# Fitting a minibinder to a Rhodococcus TetR regulator

The binder covered a mostly helical surface of a TetR family transcriptional regulator from Rhodococcus. One side of this surface was largely nonpolar, with small glycines and alanines among leucines and an isoleucine, while the other carried a run of arginines. Nothing here was measured in a laboratory: the structures and the effects on binding were all computed.

Target sequence: MTVTTSEQQEQARSARRASDGRRRRDLLEAATSCFGELGYEATTAQAITARAGVSRATFYAYFSSREEIFGAVAGQVCQELLDAQHLEGAIVDDLREVLRATTTAVITAYFRHGAIVGLVDHRARLDPAIGDLWSSVRERLVARYARFISRIAEAGEATPCAPPATVAQTLADAQLVGSARLASASDDERAQYISDMIVMSERLIGFT

Starting binder, 67 residues: MEEVVKILRELGVPEENIEDVASNVRNYKIFKKFGITLPEDYDDELIPLTKEQKKVLKKNGLSYAPL

The predicted pose of the binder on its target:
Amino acid sequence: MTVTTSEQQEQARSARRASDGRRRRDLLEAATSCFGELGYEATTAQAITARAGVSRATFYAYFSSREEIFGAVAGQVCQELLDAQHLEGAIVDDLREVLRATTTAVITAYFRHGAIVGLVDHRARLDPAIGDLWSSVRERLVARYARFISRIAEAGEATPCAPPATVAQTLADAQLVGSARLASASDDERAQYISDMIVMSERLIGFT
Amino acid sequence: MEEVVKILRELGVPEENIEDVASNVRNYKIFKKFGITLPEDYDDELIPLTKEQKKVLKKNGLSYAPL
């Protein structure tokens, strides 16, 4: 009896946690769509709840404000940018192919999230919490890129045209700005941009 | 004098990796606040740390990644 009752109580708590997790994800999906379609200023709790099909009381059970849910949306997009740079189980023995695959993945992630990335970049100058997030994520992306370039040079496979940190920063900045410029471009134009950035990256890194 | 850098040197982390690891430690708190989680092996191909080095960092409140 007592053991069965404890199992029933734990099962009920687990089911409630799963339902809360699903509701939170549904709100985040609706918010991502609203921010991307309406921009930051026009996205309200009412717009988000209408999109998610829930009440405003439900919204405030999970998020205290538009600022808080935007932070969660920004975190998800930043997670995807960081994941794109880390190709688990990918080609780790061919450093040139790792560069090509990673460059493709990161620029593709910028294209996929272009509207939100643009909002995060803008809000970073207005909201110190978003500023801290964005600078830390960008610093991590650049540092990893710089370390990868250093490894290619240490392996004797390249002679970078400038210090690895400078090359990495230059390429990372170009990828962010270029992907934003091409946010409404055709699939063919985006594919060409990725191809061009790979060529330019190989030249600046100085593959032999 | 940065405490993280001192600890990393005492743990035997190669000098060429010190700044990268210290940078990762510094941004961990911000990542956690925004729900960003990275696997412990995220940078292993580039900045290898042993399980013991990671454990000592965690004990000192200097977690290199969320886990």
């Amino acid at each position: 009896m007592t053991v069965t009752t404890s199992e029933q109580q734990e099962q009920a708590r687990s089911a409630r946690r799963a339902s809360d997790g699903r509701r939170r994800r549904d709100l985040l999906e609706a918010a991502t769509s609203c921010f991307g379609e309406l921009g930051y200023e026009a996205t309200t709790a009412q717009a988000i709840t209408a999109r998610a099909g829930v009440s405003r009381a439900t919204f405030y059970a999970y998020f205290s404000s538009r600022e808080e849910i935007f932070g969660a949306v920004a975190g998800q997009v930043c997670q995807e940018l960081l994941d794109a740079q880390h190709l688990e189980g990918a080609i780790v023995d061919d450093l040139r192919e790792v560069l090509r695959a990673t460059t493709t993945a990161v620029i593709t992630a910028y294209f996929r999230h272009g509207a939100i990335v643009g909002l995060v970049d803008h809000r970073a100058r207005l909201d110190p919490a978003i500023g801290d997030l964005w600078s830390s994520v960008r610093e991590r992306l650049v540092a990893r890129y710089a370390r990868f370039i250093s490894r290619i040079a240490e392996a004797g496979e390249a002679t970078p045209c400038a210090p690895p940190a400078t090359v990495a920063q230059t390429l990372a900045d170009a990828q962010l700005v270029g992907s934003a410029r091409l946010a409404s471009a055709s699939d063919d134009e985006r594919a060409q941009y990725i191809s061009d950035m790979i060529v330019m990256s190989e030249r600046l890194i100085g593959f032999t | 004098m940065e405490e993280v850098v001192k600890i990393l040197r005492e743990l035997g982390v190669p000098e060429e990796n010190i700044e990268d690891v210290a940078s990762n430690v510094r941004n961990y708190k911000i990542f956690k606040k925004f729900g960003i989680t990275l696997p412990e092996d995220y940078d292993d191909e580039l900045i290898p740390l042993t399980k013991e080095q990671k454990k000592v960092l965690k004990k000192n409140g200097l977690s290199y990644a969320p886990l």

The binder met this surface with its second helix and the loop that followed. Each design was built from the current lead, the best so far, and compared with it. The starting binder was the first lead.

## The second helix and the start of the loop

The first design put aspartate in place of Asn27, tyrosine in place of Ile30 and leucine in place of Thr37. Asn27 had rested on the target's Ser136, Ile30 had packed against Asp132, Leu133 and Ser136, and Thr37 had made a backbone hydrogen bond to Gln79. Predicted affinity sank far below the lead's. No reliable pose emerged. A bulky ring or a new negative charge near Asp132 may have fitted poorly, but the effects could not be separated.

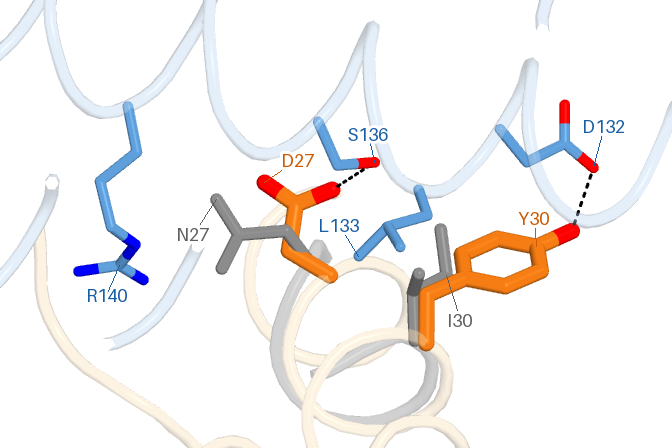
Tyrosine for Ile30 and aspartate for Asn27 near Asp132, Leu133, Ser136 and Arg140, with old side chains gray, new ones orange and target residues blue. Here and below, any dashes link polar atoms that lie close in one sampled model; only those that persist from model to model count as bonds in the text.

Next came histidine alone in place of Thr37, the residue bonded through its backbone to the target's Gln79. After this substitution, computed affinity was about the same, and the lead was unchanged. His37 kept the bond, probably because a main-chain contact depends little on the side chain.

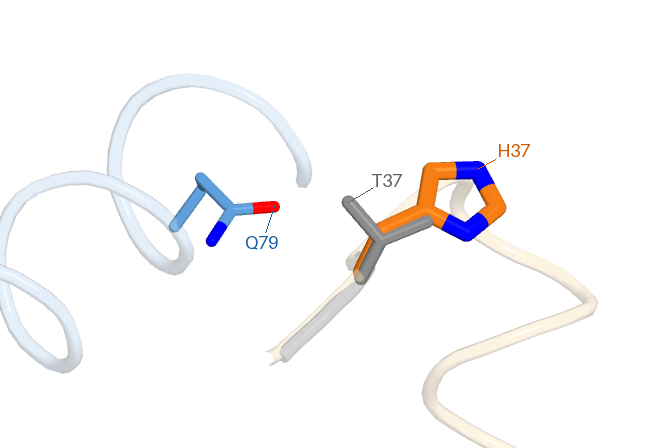
Histidine for Thr37, beside the target's Gln79.

Another design had asparagine in place of Asp20, tyrosine in place of Phe34 and alanine in place of Pro39. Asp20 and Pro39 had only grazed the target's Arg147 and His86, respectively, whereas Phe34 had packed against Gly71, Ala129, Ile130 and Leu133. This variant was predicted to be a weaker binder. Asn20 and Ala39 made no lasting contact. Tyr34 hydrogen-bonded to the backbone of Ala129 but left Ile130, and the binder's Leu38 and Tyr42 lost hold of the target's Leu82. The new polar contact may not have repaid the lost packing.

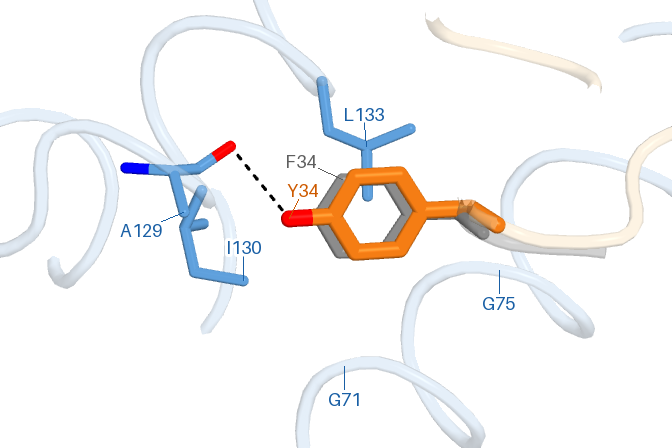
Tyrosine for Phe34 among the target's Gly71, Gly75, Ala129, Ile130 and Leu133.

Threonine in place of Asp20, serine in place of Asn24 and glutamate in place of Ile36 were then combined. Asp20 had brushed the target's Arg147, Asn24 had packed on and hydrogen-bonded to Arg140, and Ile36 had lain against Gly75 and Gln79. The modelled verdict was a badly impaired binder. The pose shifted, and none of the new residues held the target steadily. Serine may have been too short to reach Arg140, and glutamate ill suited to a spot filled by a nonpolar side chain.

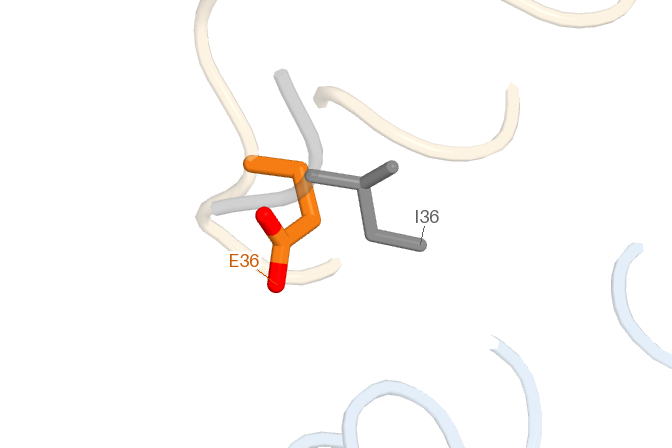
Glutamate for Ile36, with the old binder laid onto the new pose and no target residue near enough to draw.

## The Phe34 pocket and the arginine side

One design changed only Phe34, placing glutamine where the ring had met the target's Gly71, Ala129, Ile130 and Leu133. The predicted interaction was severely undermined, and no dependable pose was found. Glycine and alanine leave room for a flat ring to lie close to a helix, and a flexible polar amide probably could not fill that space well.

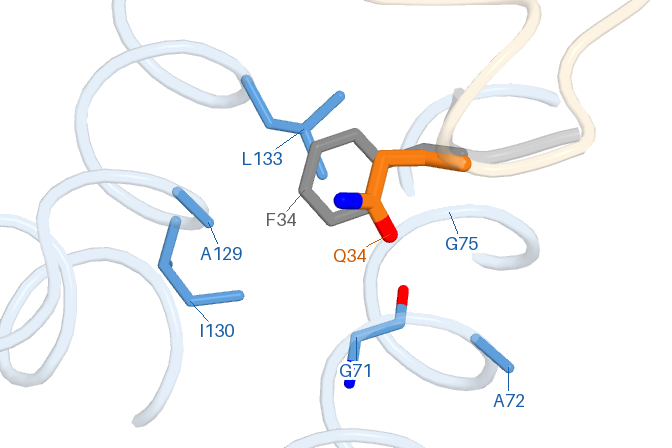
Glutamine for Phe34 near the target's Gly71, Ala72, Gly75, Ala129, Ile130 and Leu133.

Glutamate was then put in place of Asn17, a helix residue with no regular target contact. Computed binding stayed roughly put, and the substitution was not kept. Glu17 did form a salt bridge with the target's Arg147. Charge pairs at the edge of an interface compete with water, which may be why this one added so little.

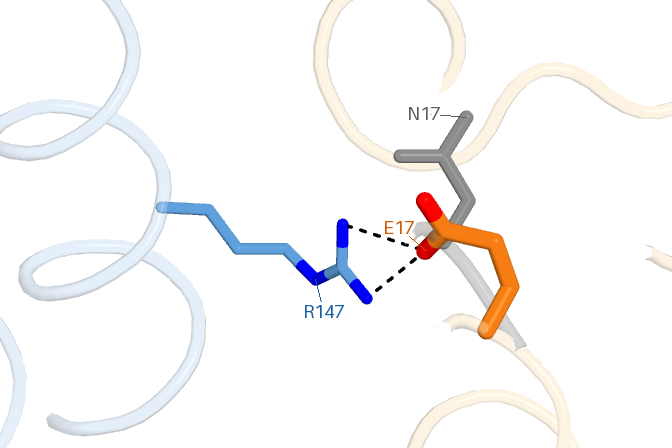
Glutamate for Asn17, beside the target's Arg147.

Leucine in place of Phe34 offered a different side chain to the same pocket between the target's Gly71 and Leu133. Predicted affinity fell far below the lead's, with no trustworthy pose. Since leucine is also hydrophobic, greasiness alone seemed insufficient, and the ring's size and flat shape probably mattered.

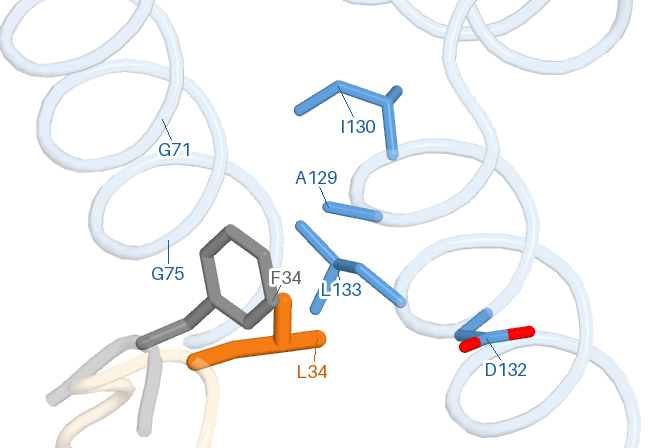
Leucine for Phe34, with the variant laid onto the earlier pose near Gly71, Gly75, Ala129, Ile130, Asp132 and Leu133.

Along the loop, a design took glutamate in place of Asp43, lysine in place of Glu45 and glutamate in place of Leu46. Asp43 had formed salt bridges with the target's Arg140 and Arg144, Glu45 had skimmed Arg151, and Leu46 had packed on Arg144, Arg147 and Phe148. After these substitutions, modelled affinity was lower. Neither new glutamate kept a steady contact, Lys45 only brushed Arg147, and Tyr42 lost its packing on the target's Leu82 and its backbone bond to Arg144. Negative charge near arginines was apparently not enough without suitable geometry.

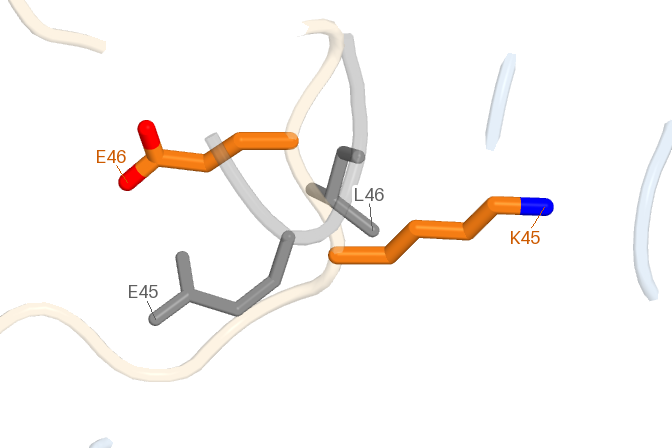
Glutamate for Leu46 and lysine for Glu45, with the old binder laid onto the new pose and no target residue near enough to draw.

## The helix face and the loop together

The next design had isoleucine in place of Phe31, histidine in place of Thr37 and glycine in place of Leu46. Phe31 had packed on the target's Leu82, Ser136, Val137 and Arg140, Thr37 had bonded to Gln79, and Leu46 had leaned on Arg144, Arg147 and Phe148. This variant was predicted to be a stronger binder and became the current lead, with all three substitutions carried forward.

Ile31 packed on Leu133 and Ser136, His37 kept the backbone bond, and Gly46 barely reached Arg147. The binder's Asn24 and Asn27 gained hydrogen bonds to Arg140, and Asn27 another to Ser136, although Asp43 lost its salt bridge with Arg140. A smaller residue at 31 may have let the helix settle differently. Histidine alone had been neutral, but the credit could not be assigned further.

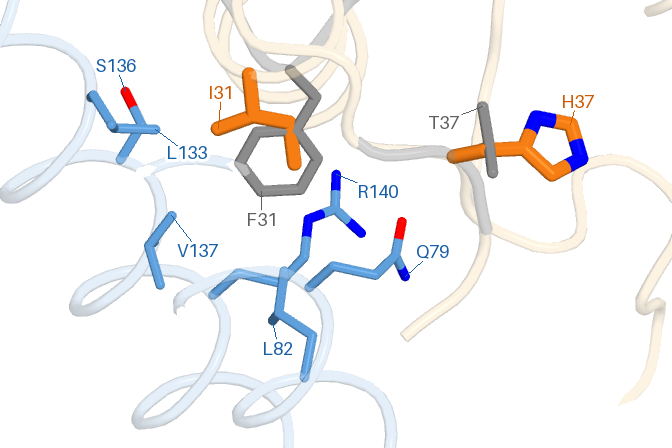
Isoleucine for Phe31 and histidine for Thr37, with the target's Gln79, Leu82, Leu133, Ser136, Val137 and Arg140.

This lead received glutamine in place of Tyr28, asparagine in place of Phe34 and phenylalanine in place of Glu45. Tyr28 had grazed the target's Arg140, and Phe34 had covered Gly71, Ala129 and Leu133. Glu45 now had a backbone bond to Arg147 and a salt bridge with Arg151. The computed verdict was a greatly impaired binder, without a credible pose. Given the single substitutions at 34, losing the ring was the likeliest cause.

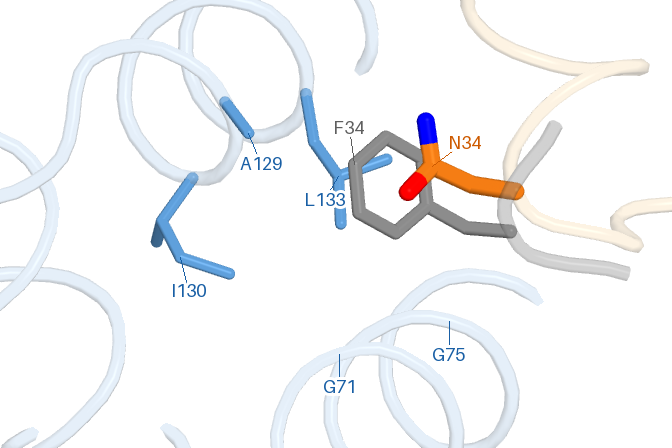
Asparagine for Phe34 near the target's Gly71, Gly75, Ala129, Ile130 and Leu133.

Alanine in place of Ile31 was combined with valine in place of Leu38 and phenylalanine in place of Leu67. Ile31 had touched the target's Leu133 and Ser136, Leu38 had touched Leu82 and Arg140, and the C-terminal Leu67 had packed on Ala143, Arg144 and Arg147. The modelled interaction was heavily undermined. The pose moved, Ala31 and Val38 lost steady contact, and Phe67 lay on Leu82 and Ser136. Shrinking two nonpolar side chains may have left a gap that the terminal ring filled only in a poorer arrangement.

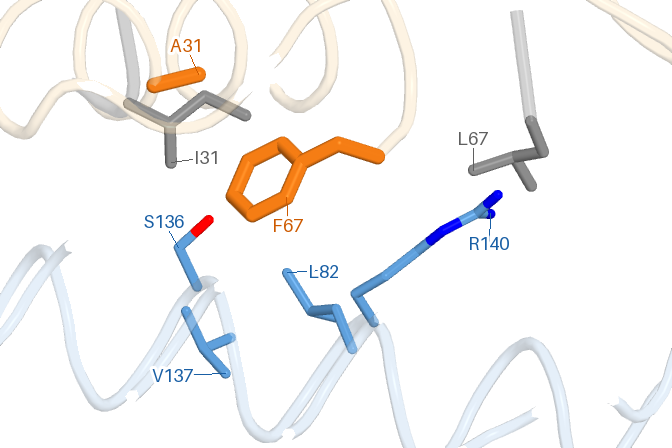
Phenylalanine for Leu67 and alanine for Ile31, with the old binder laid onto the new pose near Leu82, Ser136, Val137 and Arg140.

## The loop around His86 and its neighbors

A further design carried isoleucine in place of Leu38, phenylalanine in place of Tyr42 and alanine in place of Glu45. Leu38 had packed on the target's Leu82 and Arg140, Tyr42 on His86, and Glu45 had engaged Arg147 and Arg151. Predicted binding went up, and the design became the current lead with all three substitutions.

Ile38 only brushed Arg140, and Phe42 stayed on His86. Ala45 gave up the Arg151 salt bridge, kept the backbone bond to Arg147 and packed on Arg144, which also gained a backbone bond and a salt bridge from the binder's Asp43. A better seat for the loop on Arg144 may have outweighed the hydrogen bonds lost by Asn24 and Asn27.

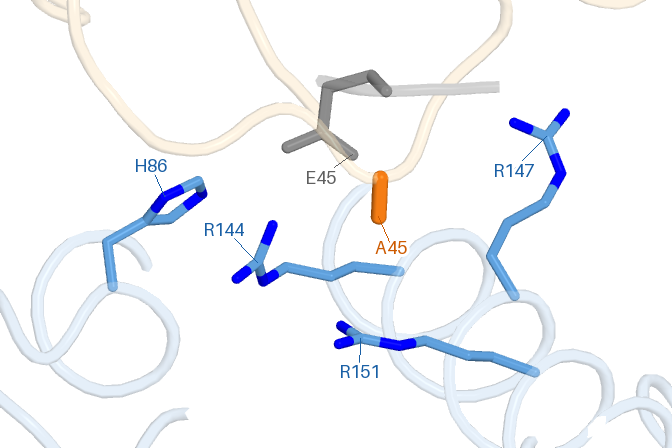
Alanine for Glu45, with the target's His86, Arg144, Arg147 and Arg151.

Then came tyrosine in place of Phe34, leucine in place of Gly35 and lysine in place of Ala45. Phe34 had occupied its pocket by the target's Gly71, Gly35 had skimmed Gln79, and Ala45 had met Arg144 and Arg147. Predicted affinity dropped far below the lead's, and no pose was convincing. A hydroxyl in the pocket, a stiffer turn after the helix or a positive charge among arginines could each have contributed.

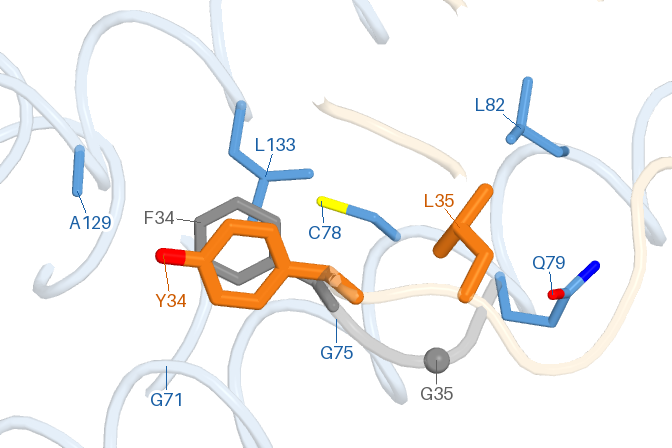
Tyrosine for Phe34 and leucine for Gly35 near the target's Gly71, Gly75, Cys78, Gln79, Leu82, Ala129 and Leu133.

Another design put tryptophan in place of Phe42, glutamate in place of Asp43 and leucine in place of Ala65. Phe42 had packed on the target's His86, Asp43 had held Arg144, and Ala65 had made a backbone bond to Arg140. Afterward, computed affinity was much lower. Trp42 spread over Leu82, Asp83, His86 and Arg140, and Leu65 packed on Arg140. However, Glu43 scarcely touched Arg144, the binder's Leu67 left Ala143 and Arg144, and Ile31 left Leu133. The larger side chains may have gained local contacts at the expense of the overall fit.

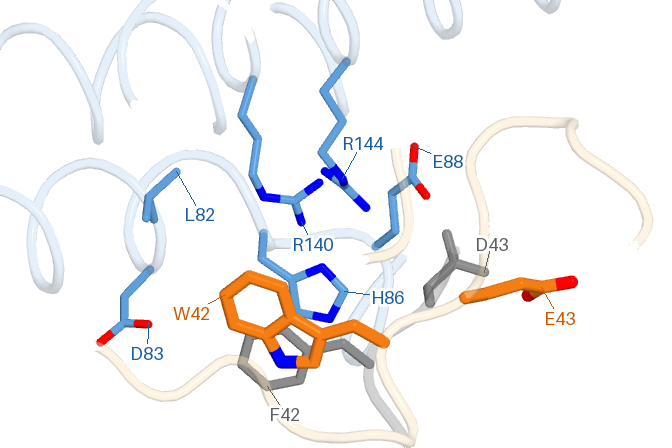
Tryptophan for Phe42 and glutamate for Asp43, with the target's Leu82, Asp83, His86, Glu88, Arg140 and Arg144.

Tyrosine alone in place of Phe42 restored the original residue at the position facing the target's His86. This variant was predicted to be a stronger binder and became the lead. Tyr42 kept the packing and added a hydrogen bond to Asp83, while the binder's Asn24 bonded to Arg140 again. The hydroxyl probably helped by reaching a carboxylate, which suggests that the earlier gain with Phe42 came from the accompanying substitutions.

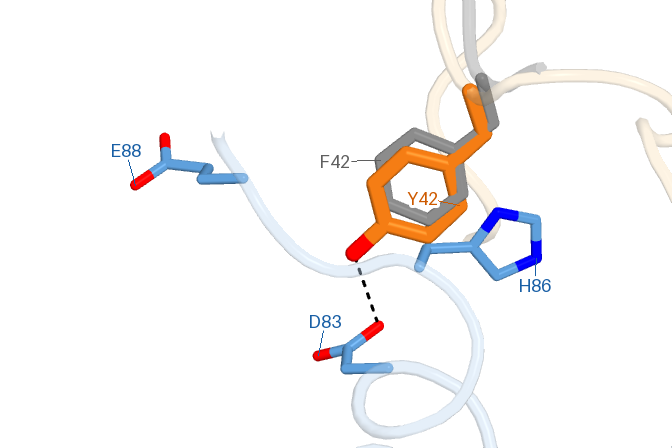
Tyrosine for Phe42, with the target's Asp83, His86 and Glu88.

## The whole interface

That last design was the best overall, with a confidently modelled interface and predicted binding far better than the starting binder's. It differed from the start by Ile31, His37, Ile38, Ala45 and Gly46.

Final binder: MEEVVKILRELGVPEENIEDVASNVRNYKIIKKFGIHIPEDYDDAGIPLTKEQKKVLKKNGLSYAPL

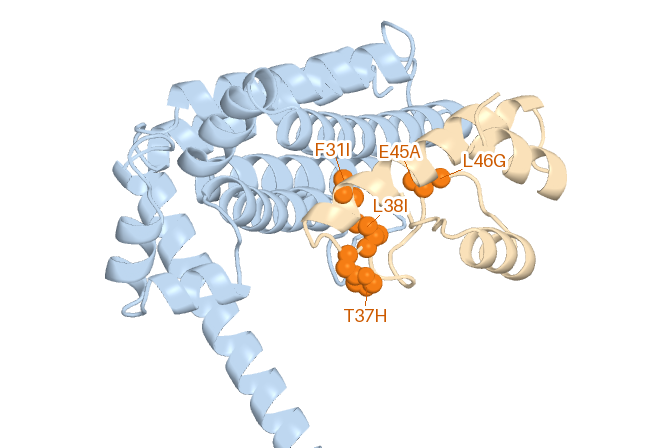
The final complex, with the target pale blue, the binder pale orange and side chains that differ from the start as orange spheres.

On the target's nonpolar side, the predictions favored phenylalanine at binder position 34, against Gly71, Ala129 and Leu133, flanked by medium-sized hydrophobic residues at 30, 31 and 36. Position 37 held Gln79 through its backbone and accepted threonine or histidine. On the polar side, they favored asparagines at 24 and 27 facing Arg140 and Ser136, tyrosine at 42 for Asp83 and His86, and a short aspartate at 43 for Arg144. Small residues at 45 and 46 and leucine at 67 accompanied the best fit along the arginines.

The clearest thing to avoid was replacing Phe34. Designs with alanine at 31, glutamate at 36 or 43, or lysine at 45 also had weaker predicted binding, though those substitutions were never tested alone. An extra salt bridge or a bulkier side chain did not guarantee a predicted gain.